Interviewer: The target is excisionase from Lactococcus: MALDLSDENWLTKSEFKSEFNLGESTYQTRMRKMTAGDSKFKHGYAKVSNKEVYINREVYNAWRSAEAEKNLFWVDY

The starting nanobody, numbered sequentially like the target, is: EVQLVESGGGLVQPGGSLRLSCAASGFHVYYNYMYWVRQAPGKGLEWVSEISPLDDNTKYPDSVKGRFTISRDNAKNTLYLQMNSLRPEDTAVYYCAKLDYRSRSRSLGYRGQGTLVTVSS

Predicted starting complex, target first:
Amino acid sequence: MALDLSDENWLTKSEFKSEFNLGESTYQTRMRKMTAGDSKFKHGYAKVSNKEVYINREVYNAWRSAEAEKNLFWVDY
Amino acid sequence: EVQLVESGGGLVQPGGSLRLSCAASGFHVYYNYMYWVRQAPGKGLEWVSEISPLDDNTKYPDSVKGRFTISRDNAKNTLYLQMNSLRPEDTAVYYCAKLDYRSRSRSLGYRGQGTLVTVSS
């Protein structure tokens, strides 16, 4: 997955923090976890330069879903 | 608004095949955990397939592994279940479902109205 600025899912760092109501500490922690190792979600984070970072909102939501899925139970099955 | 509409169910003989479709709107199937679940008459819900977001990683319970294949067409925003070597015990209403990660107690937040599959000689 490559950065595509015509795709409205790519947010600047500022836009992303505002949309998800994140403080800087939480933002840094979550980006570190989302991009760790060989994470399939790594490609939702694009650092173009030290001052220009974009985060894909859909990849972020998919990552949050994967974290939640680890804690869910199939109680009816 | 999230909507899921299943289709493709019908009557089929044992050993036959069917392909179910799930038209999705209000979200992109590519970015979401998607499932097929089924409910046989008088029974609870049974999970029968899962496809992960961003890749083609799939999971199946032993009861259907090797016979059922989940897939998606991202351009059409549609989920599929290919069912082969059907057996009478596969008779059920089949639902596609989307994970709602904000749920604390259940893994499934949205599902359609279902499509009936009857496997009978």
């Amino acid at each position: 997955m490559a950065l595509d600025l015509s795709d409205e899912n790519w947010l600047t760092k500022s836009e992303f923090k505002s949309e998800f109501n994140l403080g800087e500490s939480t933002y840094q922690t979550r980006m570190r976890k989302m991009t760790a190792g060989d994470s399939k979600f790594k490609h939702g984070y694009a650092k173009v330069s030290n001052k220009e970072v974009y985060i894909n909102r859909e990849v972020y939501n998919a990552w949050r879903s994967a974290e939640a899925e680890k804690n869910l139970f199939w109680v009816d099955y | 608004e999230v909507q899921l509409v299943e289709s493709g169910g019908g009557l089929v003989q044992p050993g036959g095949s069917l392909r179910l479709s799930c038209a999705a709107s209000g979200f992109h199937v590519y970015y979401n955990y998607m499932y097929w679940v089924r409910q046989a008459p008088g029974k609870g819900l049974e999970w029968v397939s899962e496809i992960s977001p961003l890749d083609d990683n799939t999971k199946y319970p032993d009861s259907v592994k090797g016979r059922f294949t989940i897939s998606r067409d991202n351009a059409k925003n549609t989920l599929y279940l290919q069912m082969n070597s059907l057996r009478p015990e596969d008779t059920a209403v089949y639902y596609c479902a989307k994970l709602d990660y904000r749920s604390r107690s259940r893994s499934l937040g949205y599902r359609g109205q279902g499509t009936l599959v009857t496997v009978s000689s």

Designer: All structures and binding changes here are computed predictions, with no measurement to confirm them.

Interviewer: Does the nanobody mutant with Y31G and Y101D favour or disfavour binding?

Designer: It is predicted to disfavour binding. In the starting design, Tyr31 in CDR1 rests against target Met1 and Glu58, while Tyr101 in CDR3 hydrogen-bonds to target Asn61 and lies along Arg64 and Ser65. The mutant cannot be placed reliably. Losing both rings probably removes much packing, but their shares cannot be separated.

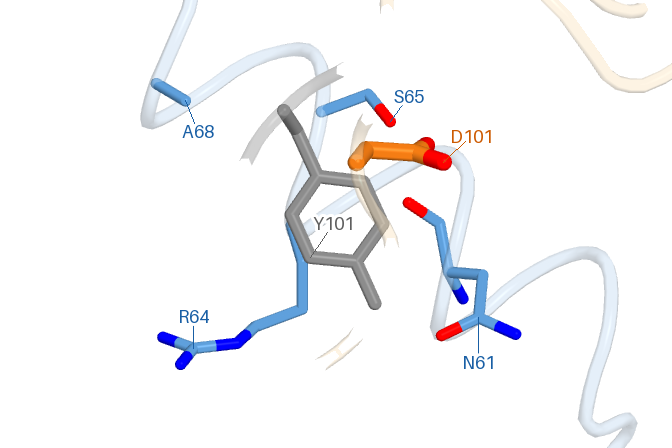
Y101D is overlaid on the earlier pose, with the old side chain gray, the new one orange, and target Asn61, Arg64, Ser65 and Ala68 blue. Throughout, dashed lines are the polar contacts of just the one model drawn; the text goes by what most predictions agree on, which may be fewer bonds.

Interviewer: What would you expect from D55E?

Designer: Expect weaker binding, likely. Asp55 in CDR2 forms a salt bridge with target Lys40. Glutamate keeps the charge, yet the binding mode becomes uncertain, suggesting that side-chain length matters too.

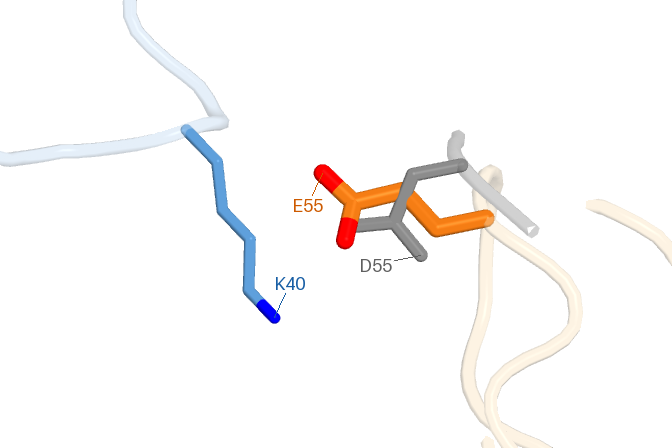
D55E is shown beside target Lys40.

Interviewer: Is the R106G mutant a weaker or stronger partner?

Designer: Stronger, by prediction, so it becomes the parent sequence on which mutants are built. Arg106 in CDR3 touches target Val75, whereas glycine makes no lasting contact. That loss doesn't explain the gain, though glycine may let the loop settle more comfortably.

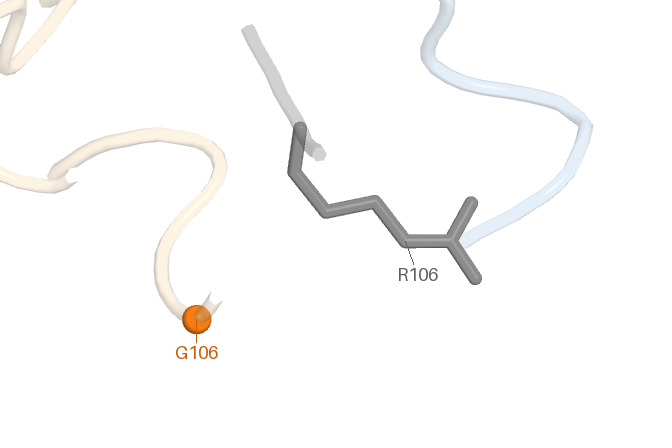
R106G is shown with the old binder overlaid on the new pose and no target residue near enough to draw.

Interviewer: Does Y33N favour or disfavour binding?

Designer: It strongly disfavours predicted binding. Tyr33 in CDR1 covers Ser65, Ala66 and Glu69 on a target helix. Asparagine is probably too small and polar to replace that ring, and the mutant has no dependable placement.

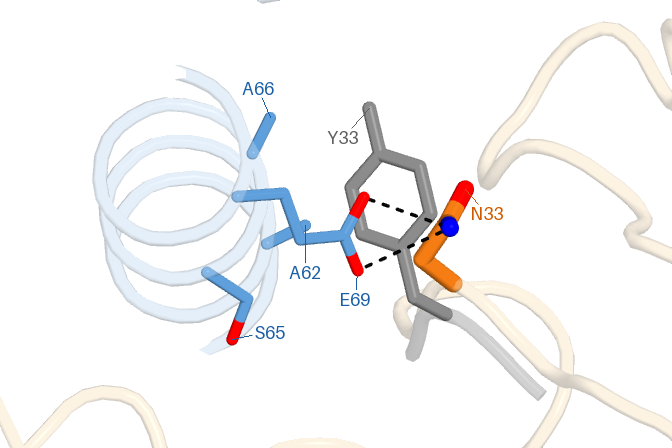
Y33N is shown with target Ala62, Ser65, Ala66 and Glu69.

Interviewer: What would you expect from Y31W with G106R?

Designer: Expect much weaker binding. This enlarges the ring facing target Met1 and Glu58 and restores arginine where glycine makes no steady contact. No convincing complex emerges. Undoing a helpful substitution plausibly contributes, but this pair doesn't isolate either one.

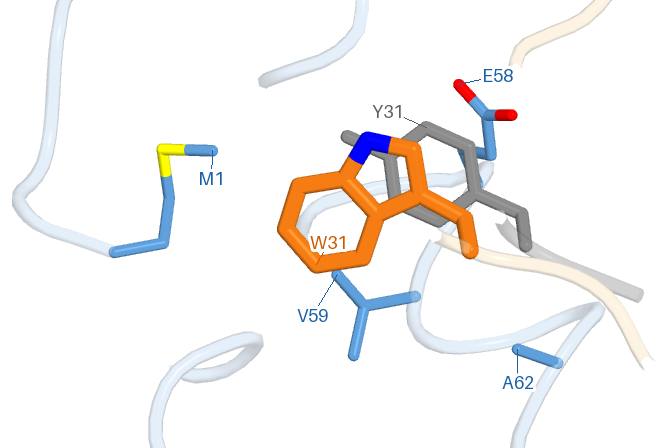
Y31W is shown with target Met1, Glu58, Val59 and Ala62.

Interviewer: Do L99F and L108K together make a weaker or stronger partner?

Designer: Much weaker, the prediction suggests. In CDR3, Leu99 sits against target Ser65 and Glu69, and Leu108 against target Trp74 and Tyr77. The mutant's position is unresolved. A charge may suit that aromatic patch poorly, or phenylalanine may crowd the helix.

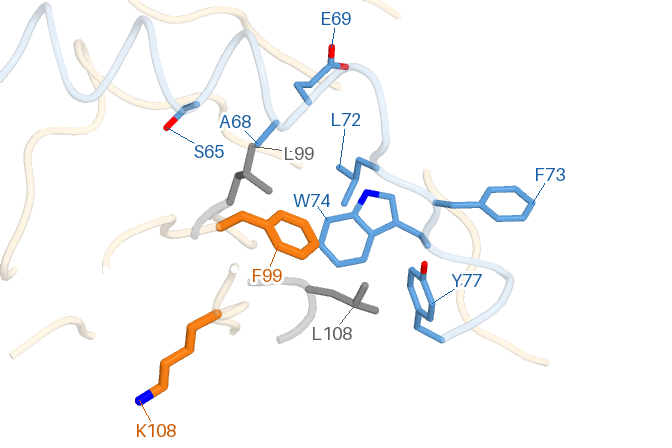
L99F and L108K are overlaid on the earlier pose near target Ser65, Glu69, Trp74 and Tyr77.

Interviewer: Does L99F alone favour or disfavour binding?

Designer: It is predicted to do neither, and Leu99 stays. Phenylalanine keeps target Ser65 and trades Glu69 for Ala68, while binder His28 gains a hydrogen bond to target Glu58. This implicates L108K, alone or in combination, in the preceding loss.

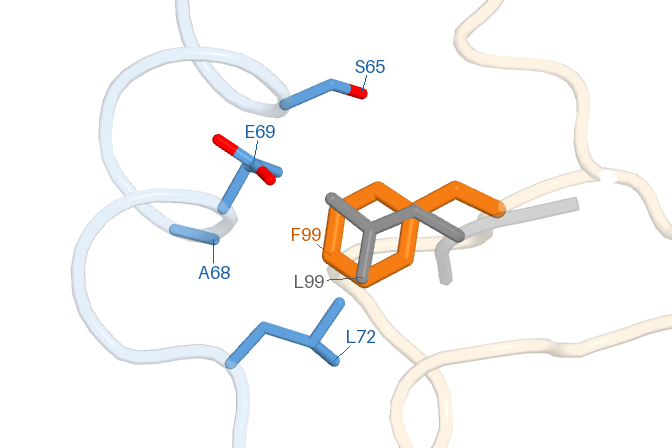
L99F is shown with target Ser65, Ala68, Glu69 and Leu72.

Interviewer: What should happen with R102Y and L108I?

Designer: Expect weaker binding, probably. Arg102 in CDR3 only grazes target Phe20 and Asn61, and tyrosine finds no stable contact. Ile108 keeps target Trp74 but loses Tyr77. Branching nearer the backbone may limit its reach, though either substitution could be responsible.

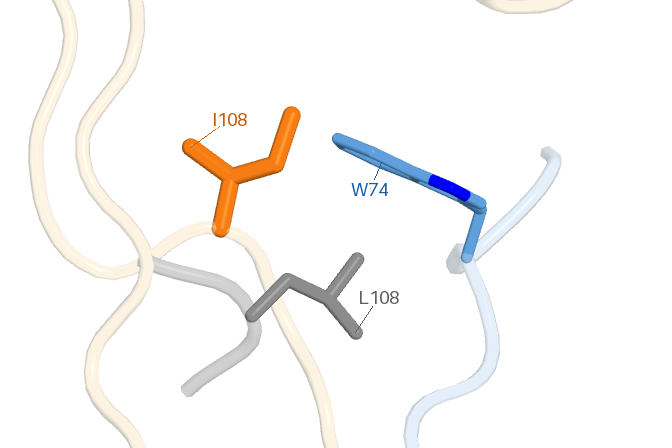
L108I is shown near target Trp74, with the old binder overlaid on the new pose.

Interviewer: Is Y31W by itself a weaker or stronger partner?

Designer: Weaker, as modelled. Tryptophan keeps target Met1 and Glu58 and adds Val59, but the nanobody shifts. Its His28 gains hydrogen bonding to target Glu58, its Pro53 trades target Ala62 for Phe41, and its Tyr33 loses target Ser65. The larger ring seems to gain contacts at the expense of packing on the helix.

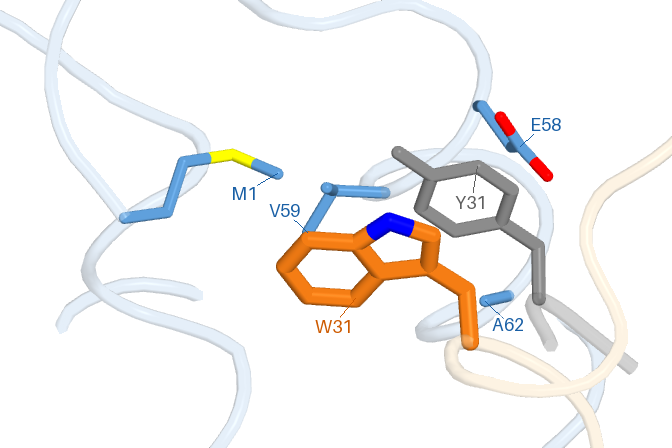
Y31W is shown among target Met1, Glu58, Val59 and Ala62.

Interviewer: Does L99F with L108Q favour or disfavour binding?

Designer: It is predicted to disfavour binding heavily. The leucines meet target Ser65 and Glu69, and Trp74 and Tyr77, respectively; the mutant has no trustworthy pose. Since L99F alone is neutral in this parent sequence, position 108 appears to tolerate polarity poorly, charged or not, at least alongside Phe99.

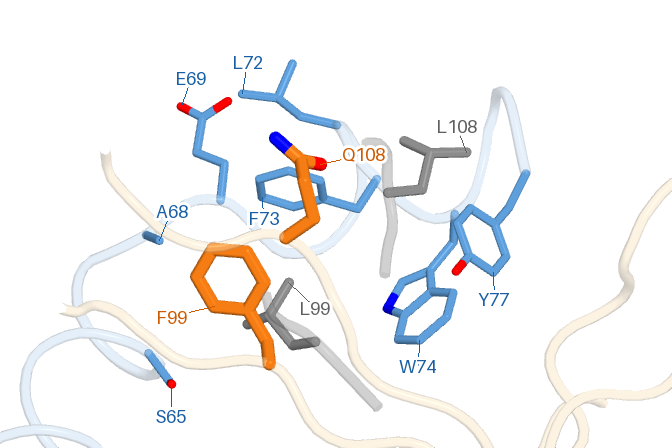
L99F and L108Q are shown near target Ser65, Glu69, Trp74 and Tyr77.

Interviewer: What would you expect if D55Y were applied?

Designer: Expect far weaker binding. Tyrosine cannot form Asp55's salt bridge to target Lys40, and no clear docking emerges. Together with D55E, this suggests a preference for a short, acidic side chain.

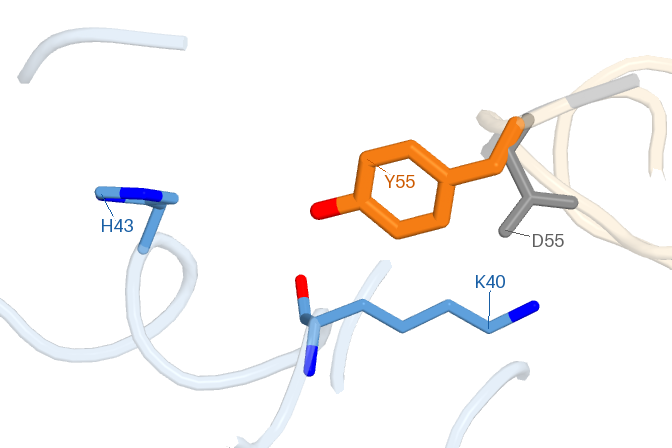
D55Y is overlaid on the earlier pose beside target Lys40 and His43.

Interviewer: Is the Y101W mutant a weaker or stronger partner?

Designer: Stronger, it appears from the prediction, and Y101W joins R106G in the parent sequence. Like tyrosine, tryptophan hydrogen-bonds to target Asn61 and lies against Asn61, Arg64 and Ser65. Its broader ring may cover the helix better while still offering a hydrogen-bond donor. Elsewhere, binder His28 gains packing and a hydrogen bond with target Glu58, and binder Glu50 comes against target Glu69.

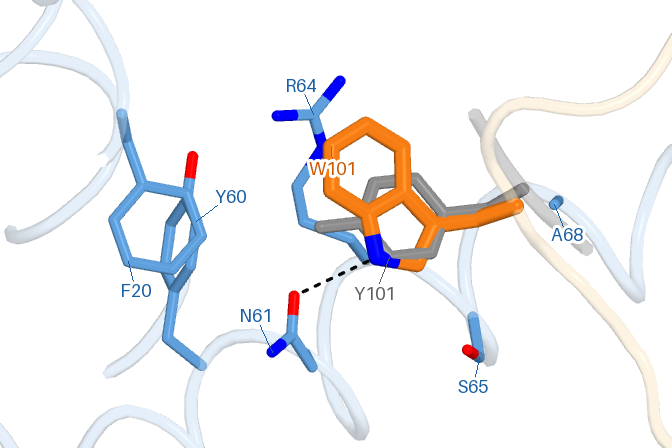
Y101W is shown with target Phe20, Tyr60, Asn61, Arg64, Ser65 and Ala68.

Interviewer: Does L99F favour or disfavour binding in this parent sequence?

Designer: It now strongly disfavours predicted binding. Phenylalanine keeps target Ser65 and Leu72 and again swaps Glu69 for Ala68, while binder Glu50 loses its packing against Glu69. The same substitution is neutral with Tyr101, so Phe99 and Trp101 may compete for room around target Ser65.

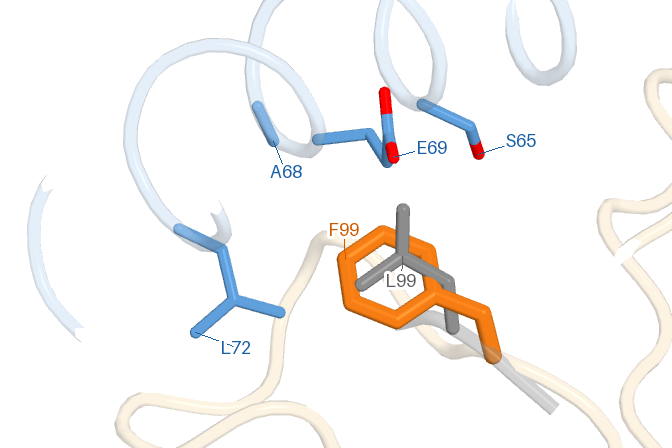
L99F is shown beside target Ser65, Ala68, Glu69 and Leu72.

Interviewer: And what would you expect from Y31W here?

Designer: Expect much weaker binding, likely. Either ring touches target Met1, Glu58 and Val59. Farther away, binder Leu108 gains target Tyr77, but target Glu69 loses both its packing with binder Glu50 and its salt bridge with binder Lys59. Extra bulk at position 31 again seems to disturb distant contacts.

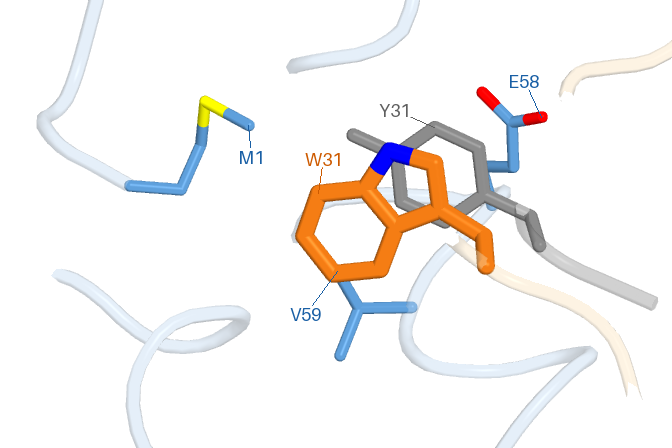
Y31W is shown with target Met1, Glu58 and Val59.

Interviewer: Does L108F make a weaker or stronger partner?

Designer: Weaker, by prediction. Leu108 has no persistent target contact in this parent sequence, whereas phenylalanine reaches target Trp74. The contacts don't explain the decline, but they show that an added contact need not be an improvement.

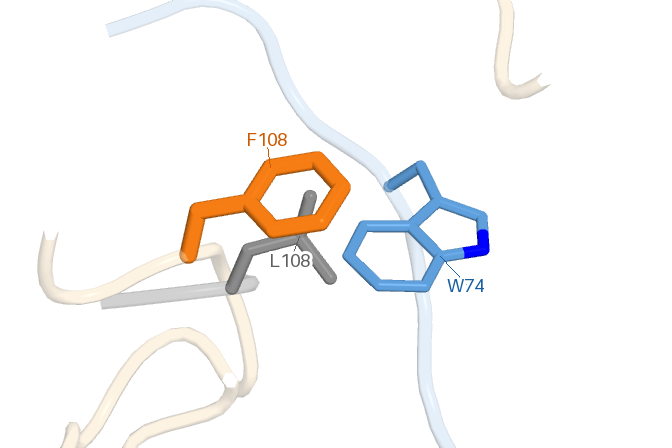
L108F is shown beside target Trp74.

Interviewer: Does L54V favour or disfavour binding?

Designer: It disfavours modelled binding by a wide margin. Leu54 in CDR2 nestles against target Lys40, Phe41 and His43, and with valine the complex is poorly defined. Valine is also hydrophobic, but is probably too short to fill that space.

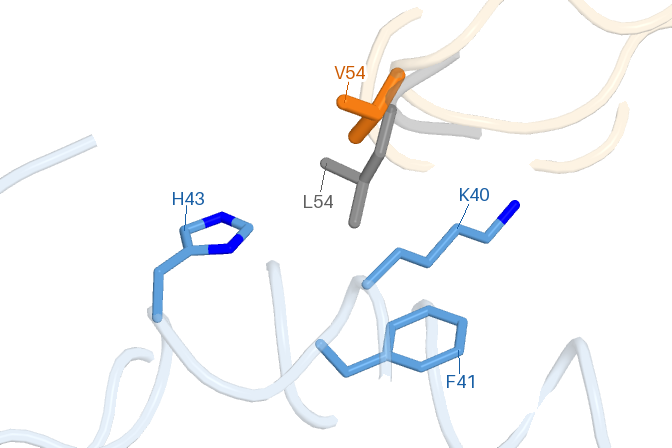
L54V is overlaid on the earlier pose near target Lys40, Phe41 and His43.

Interviewer: What would you expect from K59R?

Designer: Expect weaker binding. Lys59 in CDR2 forms a salt bridge with target Glu69 and leans on Tyr77. Arginine keeps the bridge but loses the aromatic contact, perhaps because its broad, flat tip fits differently.

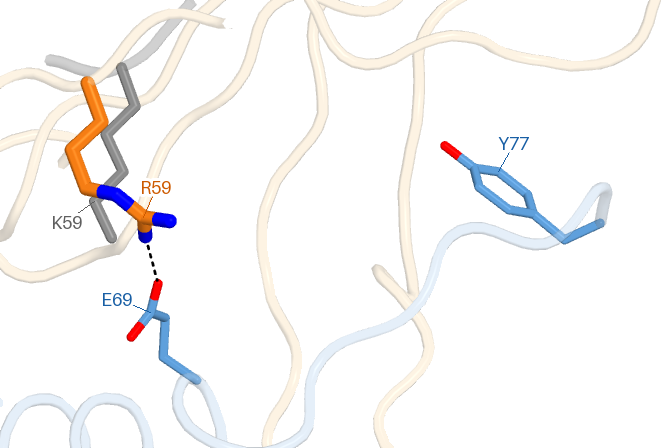
K59R is shown with target Glu69 and Tyr77.

Interviewer: Is the S105D mutant a weaker or stronger partner?

Designer: Apparently neither, as computed, so serine stays. Ser105 in CDR3 just brushes target Asn71, and aspartate makes no regular contact. There seems to be little interaction here to lose.

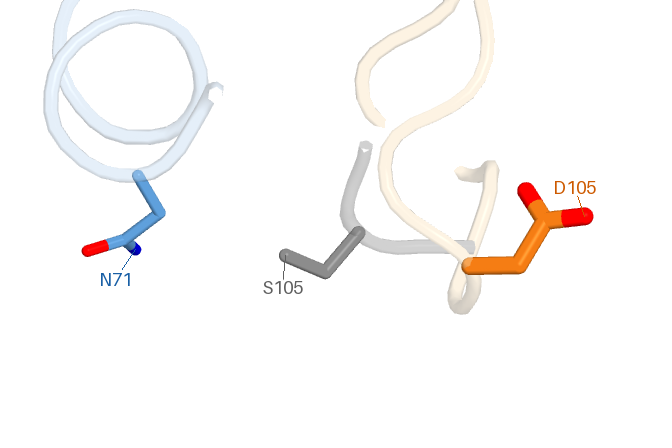
S105D is shown near target Asn71.

Interviewer: Do H28R and Y31F together favour or disfavour binding?

Designer: They are predicted to favour it, and both are kept. In CDR1, Arg28 replaces histidine's hydrogen bond and packing at target Glu58 with a salt bridge. Phe31 retains target Met1, Glu58 and Val59, so those contacts don't need tyrosine's hydroxyl. Charge pairing is a plausible reason for the gain, but neither substitution is tested alone.

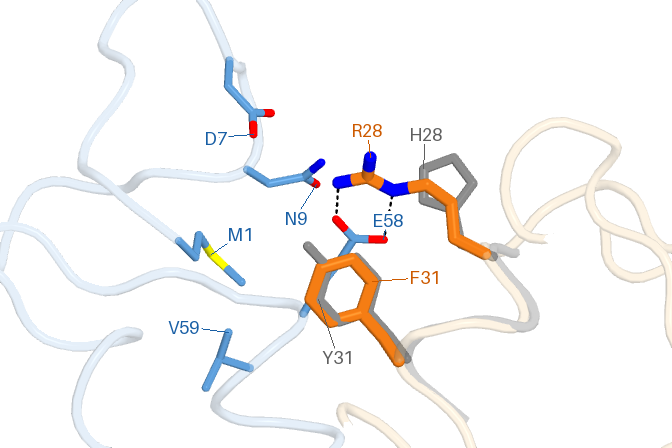
Y31F and H28R are shown with target Met1, Asp7, Asn9, Glu58 and Val59.

Interviewer: Which design is best overall?

Designer: The one carrying H28R, Y31F, Y101W and R106G, predicted to bind far better than the start: EVQLVESGGGLVQPGGSLRLSCAASGFRVYFNYMYWVRQAPGKGLEWVSEISPLDDNTKYPDSVKGRFTISRDNAKNTLYLQMNSLRPEDTAVYYCAKLDWRSRSGSLGYRGQGTLVTVSS

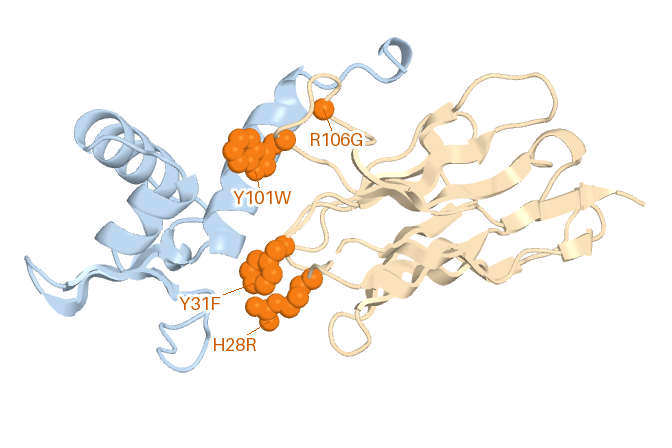
The final complex shows the target in pale blue and the binder in pale orange, with side chains that differ from the start as orange spheres.

Interviewer: What does this target want from a binder?

Designer: The predictions favour aromatic and hydrophobic cover along the target helix from Asn61 to Glu69. The binder supplies a broad, hydrogen-bonding ring with Trp101, another ring with Tyr33 and an aliphatic side chain with Leu99. Binder Phe31 adds a medium-sized ring against target Met1, Glu58 and Val59. At the target's Lys40 loop, binder Pro53 makes a backbone hydrogen bond and Leu54 provides hydrophobic reach.

They also favour matched charges: binder Arg28 with target Glu58, Asp55 with target Lys40, and Lys59 with target Glu69. In CDR3, glycine is preferred to arginine at 106, and no mutant replacing Leu108 does as well as its parent sequence.

They argue against small polar residues in place of the interface rings, tryptophan at 31, and Phe99 combined with Trp101. Even D55E, L54V and K59R weaken predicted binding, so shape appears to matter as well as chemical class.